# Substitutions in a minibinder against an AAA-type ATPase

The target is an ATPase AAA-type core domain-containing protein from Protostomia.

Target sequence: MLVLASNEPEQFDWAVNDRLDEMVQFNLPSLAERRRMTYLYFDTYILKSAERRRPIKIGPFDFEKKCEVLAQRTDGFSGREIAKLLAGCQASAYASEDGTLTEDMIDKKLRDALESHRKKVEWRAEEER

Starting binder: GPRYARITVTLTLLPDGSVQARVEAEATVRADAEELLDRIVDGAMLRVRDKNGDQLTSEQVESIWRQVEAQAEEIVREILNR

Structure prediction before any mutation:
């Protein structure tokens, strides 16, 4: 991972240019990276959902601790897979009668994502044979 | 040895409040399309989060994600057709 360095923003009042140019190791996200991605997508899809749609209520659980569990349990996932997991959690909450995201909904989506991931890895391995 | 890709992400805040994302990537590693796509999108989005995550609305982040994924798909096609 590299921190973006914005060196010469536009001189105009309307634009901020942030440019990143870095060599990125071609690896799956590390635990530290998965922590950041999990929080990014939880924040985007769940905590800030009210900016575009009706708010999602958070059930009685510690979401920061839950994000840590998700990061730990998704070893081997791409960040795209983590994004889809959290978008799925959003969809589950909106499909519920009271618009509440429960810990059980997250756990179910995690189980589904783990199964889908296993199948993807198996399919990819077969194509390489 | 470690395999590397070079990724450049440029975010431009436009006058109407939308954010334009431009992604460029170069990779010389052997990888399938899914792996390349994953690596480019992941790298780009981690940088977006690290630099500007607190300053972006959820709409902006989702828009950036879709732009990054679409451009990454195009980049992957170009890489694999070499």
């Amino acid at each position: 991972m590299l921190v973006l360095a914005s060196n010469e923003p536009e001189q105009f009042d309307w634009a901020v240019n942030d440019r990143l140019d870095e060599m990125v190791q071609f690896n799956l996200p590390s635990l530290a990276e998965r922590r950041r991605m999990t929080y990014l997508y939880f924040d985007t899809y769940i905590l800030k959902s009210a900016e575009r749609r009706r708010p999602i209520k958070i059930g009685p659980f510690d979401f920061e601790k839950k994000c840590e569990v998700l990061a730990q349990r998704t070893d081997g996932f791409s960040g795209r897979e983590i994004a889809k997991l959290l978008a799925g959690c959003q969809a589950s909450a909106y499909a519920s009668e009271d618009g509440t995201l429960t810990e059980d909904m997250i756990d179910k989506k995690l189980r589904d994502a783990l199964e889908s991931h296993r199948k993807k890895v198996e399919w990819r391995a077969e194509e390489e044979r | 040895g470690p395999r590397y890709a070079r990724i450049t992400v440029t975010l431009t805040l436009l006058p109407d409040g939308s954010v334009q994302a431009r992604v460029e990537a170069e990779a010389t590693v052997r990888a399938d399309a899914e792996e390349l796509l994953d690596r480019i999108v992941d790298g780009a989005m981690l940088r977006v989060r690290d630099k500007n995550g607190d300053q972006l609305t959820s709409e902006q982040v989702e828009s950036i994600w879709r732009q990054v994924e679409a451009q990454a798909e195009e980049i992957v096609r170009e890489i694999l057709n070499r």

All structures and effects of sequence changes described here are computed, not measured.

## Ile7 to Leu, Arg39 to Leu

With Ile7 to Leu and Arg39 to Leu, the binder is predicted to be a looser partner than the starting design, which remains the incumbent. Binder Ile7 originally pairs backbones with target Glu22, while binder Arg39 hydrogen-bonds to the backbone of target Asn27. A leucine side chain cannot donate that bond, but the mutant's placement is too uncertain to confirm a cause.

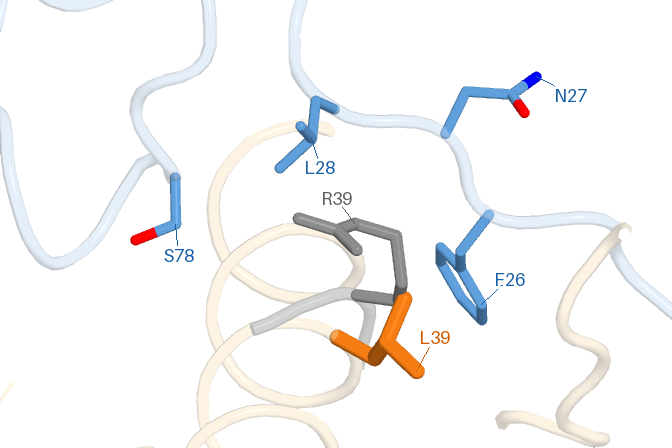
Arg39 to Leu near target Phe26, Asn27 and Leu28, with the old side chain gray, the new one orange and target residues blue. Throughout, dashed lines are the polar contacts of just the one model drawn; the description keeps to bonds found in a majority of the models.

## Thr8 to Asp, Thr57 to Tyr

Here Thr8 to Asp and Thr57 to Tyr lower predicted binding. In the incumbent, loop residue Thr57 only grazes the target, whereas strand residue Thr8 hydrogen-bonds to target Asp21. An aspartate there might be repelled, although no reliable complex emerges.

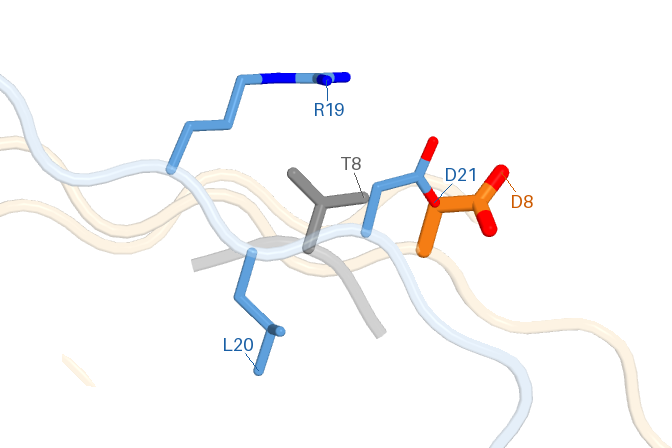
Thr8 to Asp, laid onto the earlier pose, near target Arg19, Leu20 and Asp21.

## Arg47 to Met, Arg49 to Tyr

Arg47 to Met and Arg49 to Tyr, in the first helix, greatly strengthen predicted binding and are carried forward. Met47 gives up a salt bridge with target Glu22 but packs along target Leu20, Asp21 and Glu22. Tyr49 leaves target Arg36, keeps target Leu40, and adds packing on target Tyr39 and a hydrogen bond to target Asp43. Broader packing and less positive charge near target Arg36 may both help.

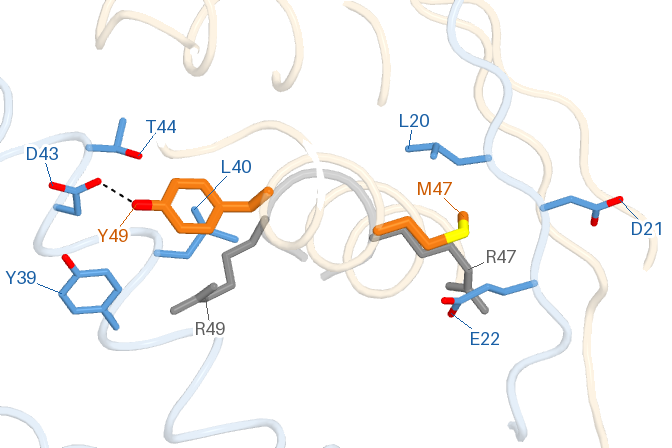
Arg47 to Met and Arg49 to Tyr with target Leu20, Glu22, Tyr39, Leu40 and Asp43.

## Thr10 to His, Glu35 to Leu, Leu36 to Tyr, Val41 to Tyr

Thr10 to His, Glu35 to Leu, Leu36 to Tyr and Val41 to Tyr strongly disfavor binding in the model. In the incumbent, Thr10 rests on target Asn17, Glu35 and Leu36 on target Phe26, and Val41 on target Arg80. The larger rings may crowd these sites, but the mutant cannot be placed dependably.

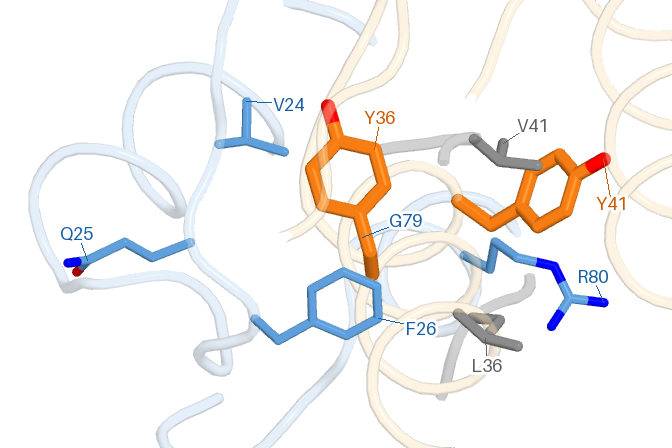
Leu36 to Tyr and Val41 to Tyr, laid onto the earlier pose, near target Phe26 and Arg80.

## Val19 to Trp, Gln55 to Trp

Val19 to Trp and Gln55 to Trp render the binder less sticky by prediction. Both original residues pack on target Trp14. Trp19 only brushes target Val16, Trp55 finds no lasting contact, and binder Leu13 also leaves target Trp14. The added bulk appears to disrupt this cluster.

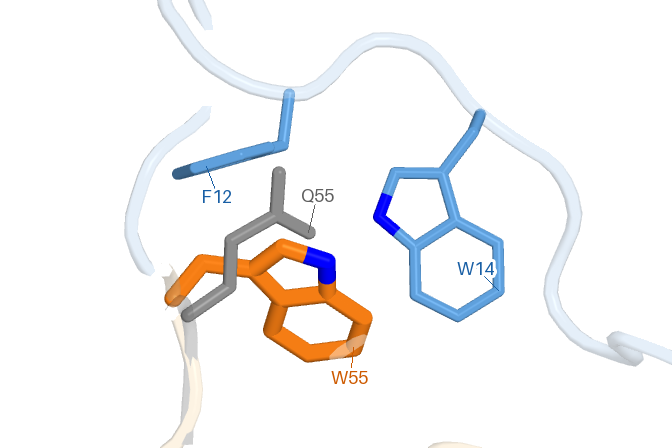
Gln55 to Trp near target Phe12 and Trp14.

## Leu37 to Ala, Asp38 to Gln

Given Leu37 to Ala and Asp38 to Gln, the target is expected to find the binder a much looser partner. Leu37 normally packs on target Arg80, with which Asp38 forms a salt bridge. Removing both bulk and charge plausibly undermines this site, though the modelled arrangement is unreliable.

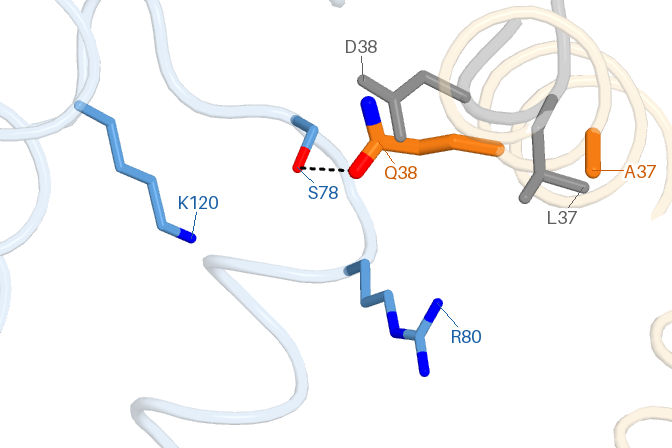
Leu37 to Ala and Asp38 to Gln near target Ser78 and Arg80.

## Val9 to Ile, Leu13 to Glu, Asn52 to Tyr, Gln55 to Arg

Here Val9 to Ile, Leu13 to Glu, Asn52 to Tyr and Gln55 to Arg raise computed binding, giving a new incumbent. Ile9 adds packing to its backbone pairing with target Leu20. Glu13 trades packing on target Trp14 and Ala15 for backbone pairing with target Val16. Tyr52 keeps the hydrogen bond to target Asp18 and packs on target Val16, while Arg55 makes only glancing contact. Longer strand pairing and added packing may explain the gain, but no substitution is isolated.

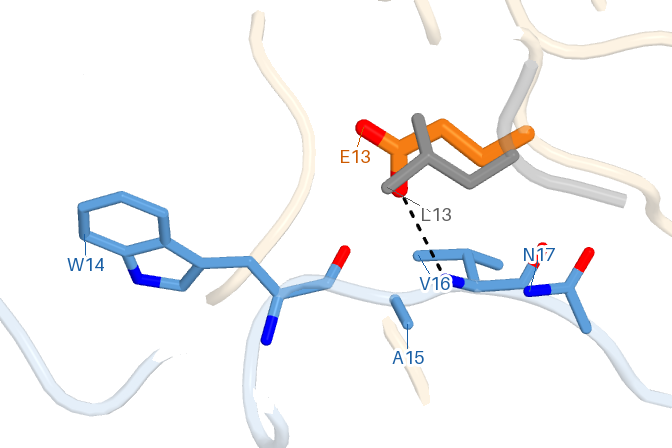
Leu13 to Glu with target Trp14, Ala15 and Val16.

## Ile7 to Gln, Glu13 to Asp, Glu24 to Gln, Asp42 to Tyr

Ile7 to Gln, Glu13 to Asp, Glu24 to Gln and Asp42 to Tyr sharply weaken predicted binding. Gln7 stops packing on target Val24, Asp13 leaves target Val16, and Gln24 loses a salt bridge with target Arg19. Tyr42 bonds to the backbone of target Asn27 instead of target Gly79 and Arg80, whose amides probably suit a compact carboxylate better.

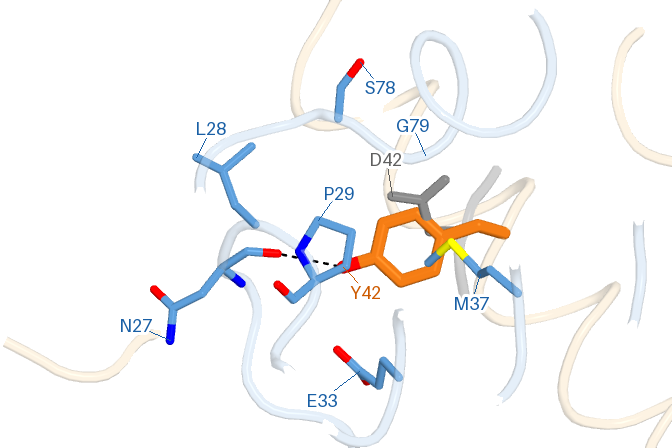
Asp42 to Tyr with target Asn27, Pro29, Met37 and Gly79.

## Asp38 to Ala, Val48 to Ala

Asp38 to Ala and Val48 to Ala, within the first helix, heavily disfavor modelled binding. Position 48 only skims target Leu20 with either residue, whereas Ala38 forfeits the salt bridge with target Arg80. The lost charge is the likelier cause, although contacts with target Val16 also recede.

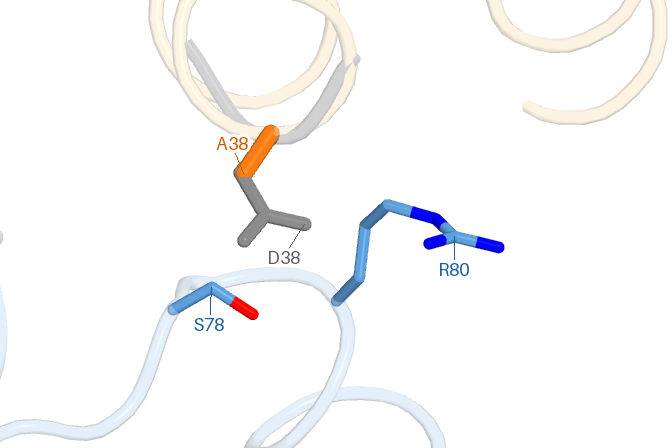
Asp38 to Ala near target Ser78 and Arg80.

## Glu24 to Ala, Glu34 to Asp, Asp38 to Asn, Asp42 to Ser

In this mutant, Glu24 to Ala, Glu34 to Asp, Asp38 to Asn and Asp42 to Ser make the binder far less sticky by prediction. Ala24 loses target Arg19, and the shorter Asp34 loses target Lys120 and Arg124. Asn38 hydrogen-bonds to target Ser78 but cannot form a salt bridge, while Ser42 drops the bonds to target Gly79 and Arg80. Both charge and reach seem to matter against these basic residues.

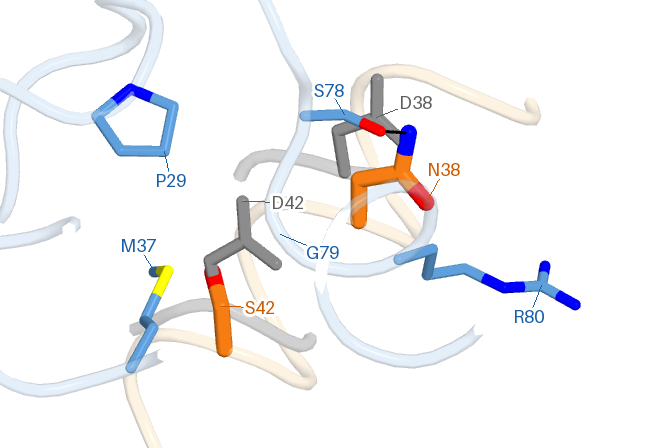
Asp38 to Asn and Asp42 to Ser near target Ser78, Gly79 and Arg80.

## Ile9 to Val, Tyr49 to Met, Asp50 to Ala, Tyr52 to Asn

Ile9 to Val, Tyr49 to Met, Asp50 to Ala and Tyr52 to Asn yield a much looser predicted partner. The reversions at 9 and 52 remove packing on target Leu20 and Val16, respectively. Met49 retains target Leu40 but has no hydroxyl for target Asp43, and Ala50 loses a salt bridge with target Arg36. Any of these losses could contribute.

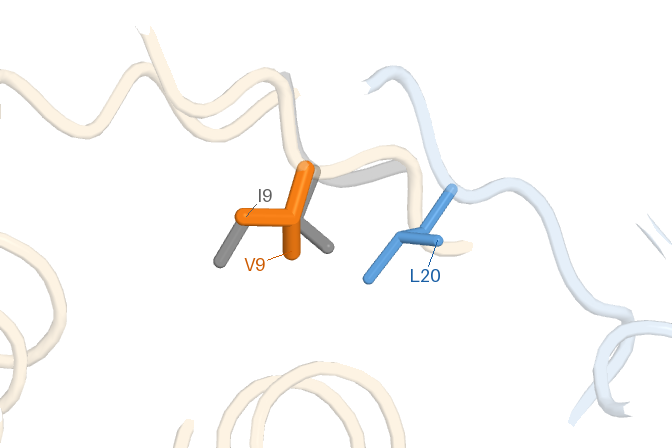
Ile9 to Val beside target Leu20.

## Arg3 to His, Leu46 to Arg, Tyr49 to Asp, Leu56 to Glu

Here Arg3 to His, Leu46 to Arg, Tyr49 to Asp and Leu56 to Glu lower expected binding substantially. The incumbent's Arg3 pairs with target Phe26, and its Leu56 bonds through the backbone to target Lys48. Arg46 and Asp49 would put like charges near target Arg36 and Asp43, respectively, but without a trustworthy pose, repulsion remains conjecture.

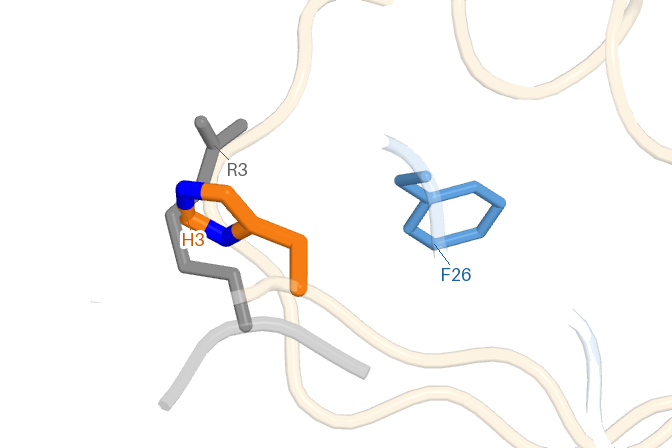
Arg3 to His beside target Phe26.

## Val48 to Tyr, Asp50 to Ala

Val48 to Tyr and Asp50 to Ala markedly weaken computed binding. Despite its size, Tyr48 makes no more than valine's glancing contact with target Leu20. Ala50 again loses target Arg36, and binder Glu13 unpairs from target Val16. Either the missing charge or disturbance by the ring could be responsible.

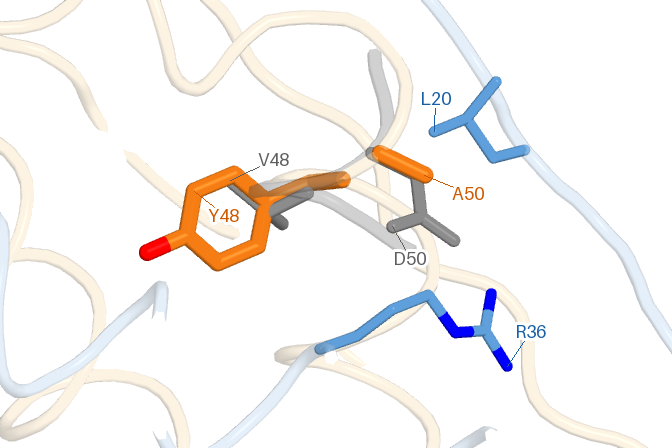
Val48 to Tyr and Asp50 to Ala near target Leu20 and Arg36.

## Arg3 to Val, Tyr4 to Thr

Arg3 to Val and Tyr4 to Thr, where the first strand begins, disfavor predicted binding. Val3 preserves backbone pairing and packing with target Phe26. Thr4 loses tyrosine's packing on target Met23 and Gln25 and its hydrogen bond to the latter, suggesting that the ring matters more.

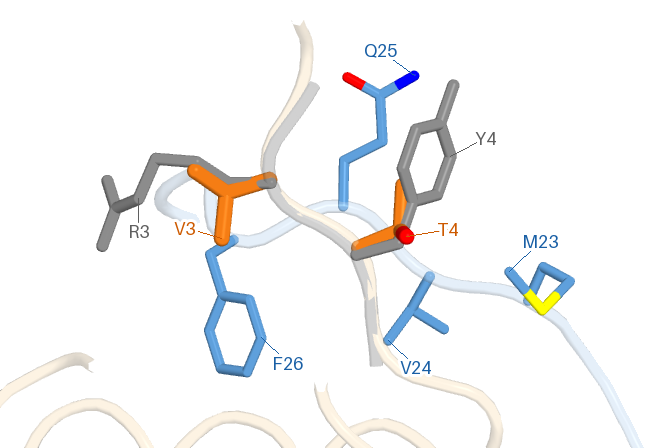
Arg3 to Val and Tyr4 to Thr near target Met23, Gln25 and Phe26.

## Leu46 to Gly, Trp65 to Met

Leu46 to Gly and Trp65 to Met render the binder much less sticky in the model. Gly46 loses packing on target Arg36 and Met37 and may destabilize its helix. Met65, in the second helix, still packs on target Tyr41 but loses the hydrogen bond to it and the contact with target Ala83.

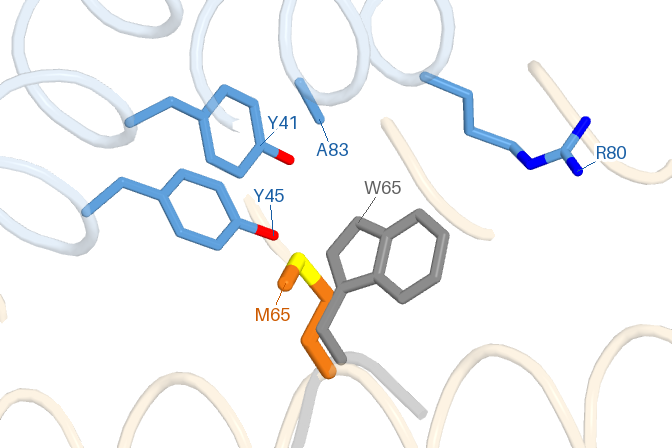
Trp65 to Met near target Tyr41 and Ala83.

## Asp32 to Tyr, Glu59 to Asp

With Asp32 to Tyr and Glu59 to Asp, the target is predicted to find a looser partner. Loop residue Tyr32 exchanges a salt bridge with target Arg124 for packing and a hydrogen bond on target Glu128. Asp59 gains a salt bridge with target Arg52, which apparently does not compensate.

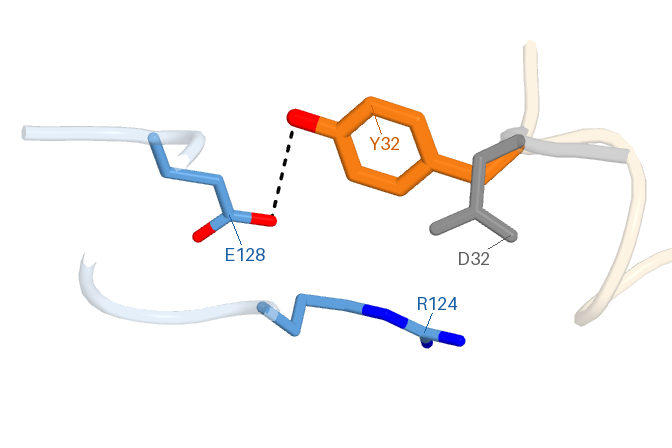
Asp32 to Tyr near target Arg124 and Glu128.

## Glu13 to Lys, Trp65 to Tyr

Here Glu13 to Lys and Trp65 to Tyr raise predicted binding, and both are retained. Lys13 keeps backbone pairing with target Val16 but now packs on target Trp14, whose ring may suit a long, cationic side chain. Tyr65 packs on target Tyr41 and Ala83 without tryptophan's hydrogen bond, so that bond appears dispensable. The two contributions cannot be separated.

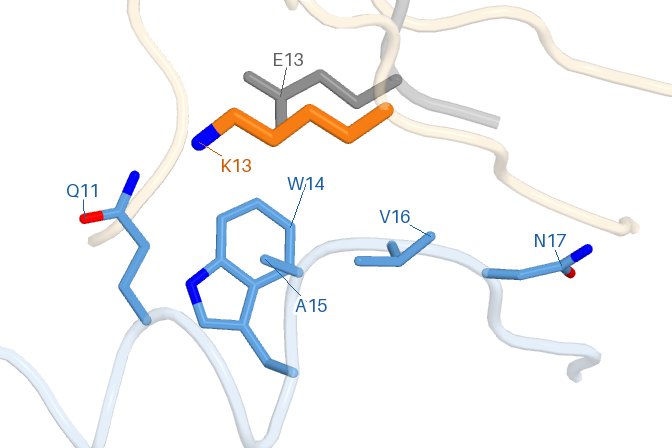
Glu13 to Lys with target Trp14 and Val16.

## Final design

The best design carries Ile9, Lys13, Met47, Tyr49, Tyr52, Arg55 and Tyr65. Its interface is confidently modelled, and it is predicted to bind far better than the starting binder.

Final binder: GPRYARITITLTKLPDGSVQARVEAEATVRADAEELLDRIVDGAMLMVYDKYGDRLTSEQVESIYRQVEAQAEEIVREILNR

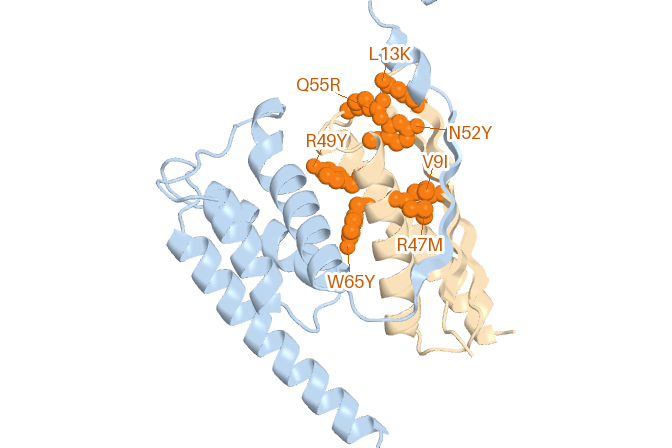
The final complex, with the target pale blue, the binder pale orange and side chains that differ from the start as orange spheres.

## What the predictions favor

Because substitutions came in groups, individual preferences are inferences. The predictions favor backbone pairing from binder positions 3 to 13 along target residues 26 to 16, with tyrosine at 4, isoleucine at 7 and 9, and lysine at 13. Binder Asp32, Glu34, Asp38 and Asp50 supply negative charge for target Arg124, Lys120, Arg80 and Arg36, while binder Asp42 accepts hydrogen bonds from the backbone of target Gly79 and Arg80.

Packing favors binder Leu46 on target Met37, binder Met47 on target Leu20, and an aromatic ring at 65 against target Tyr41 and Ala83. Tyrosines at binder positions 49 and 52 combine packing with hydrogen bonds to target Asp43 and Asp18.

The predictions argue against neutralizing these acidic binder residues, stripping away packing side chains, placing like charges together, or adding bulky rings around target Trp14, Phe26 and Arg80.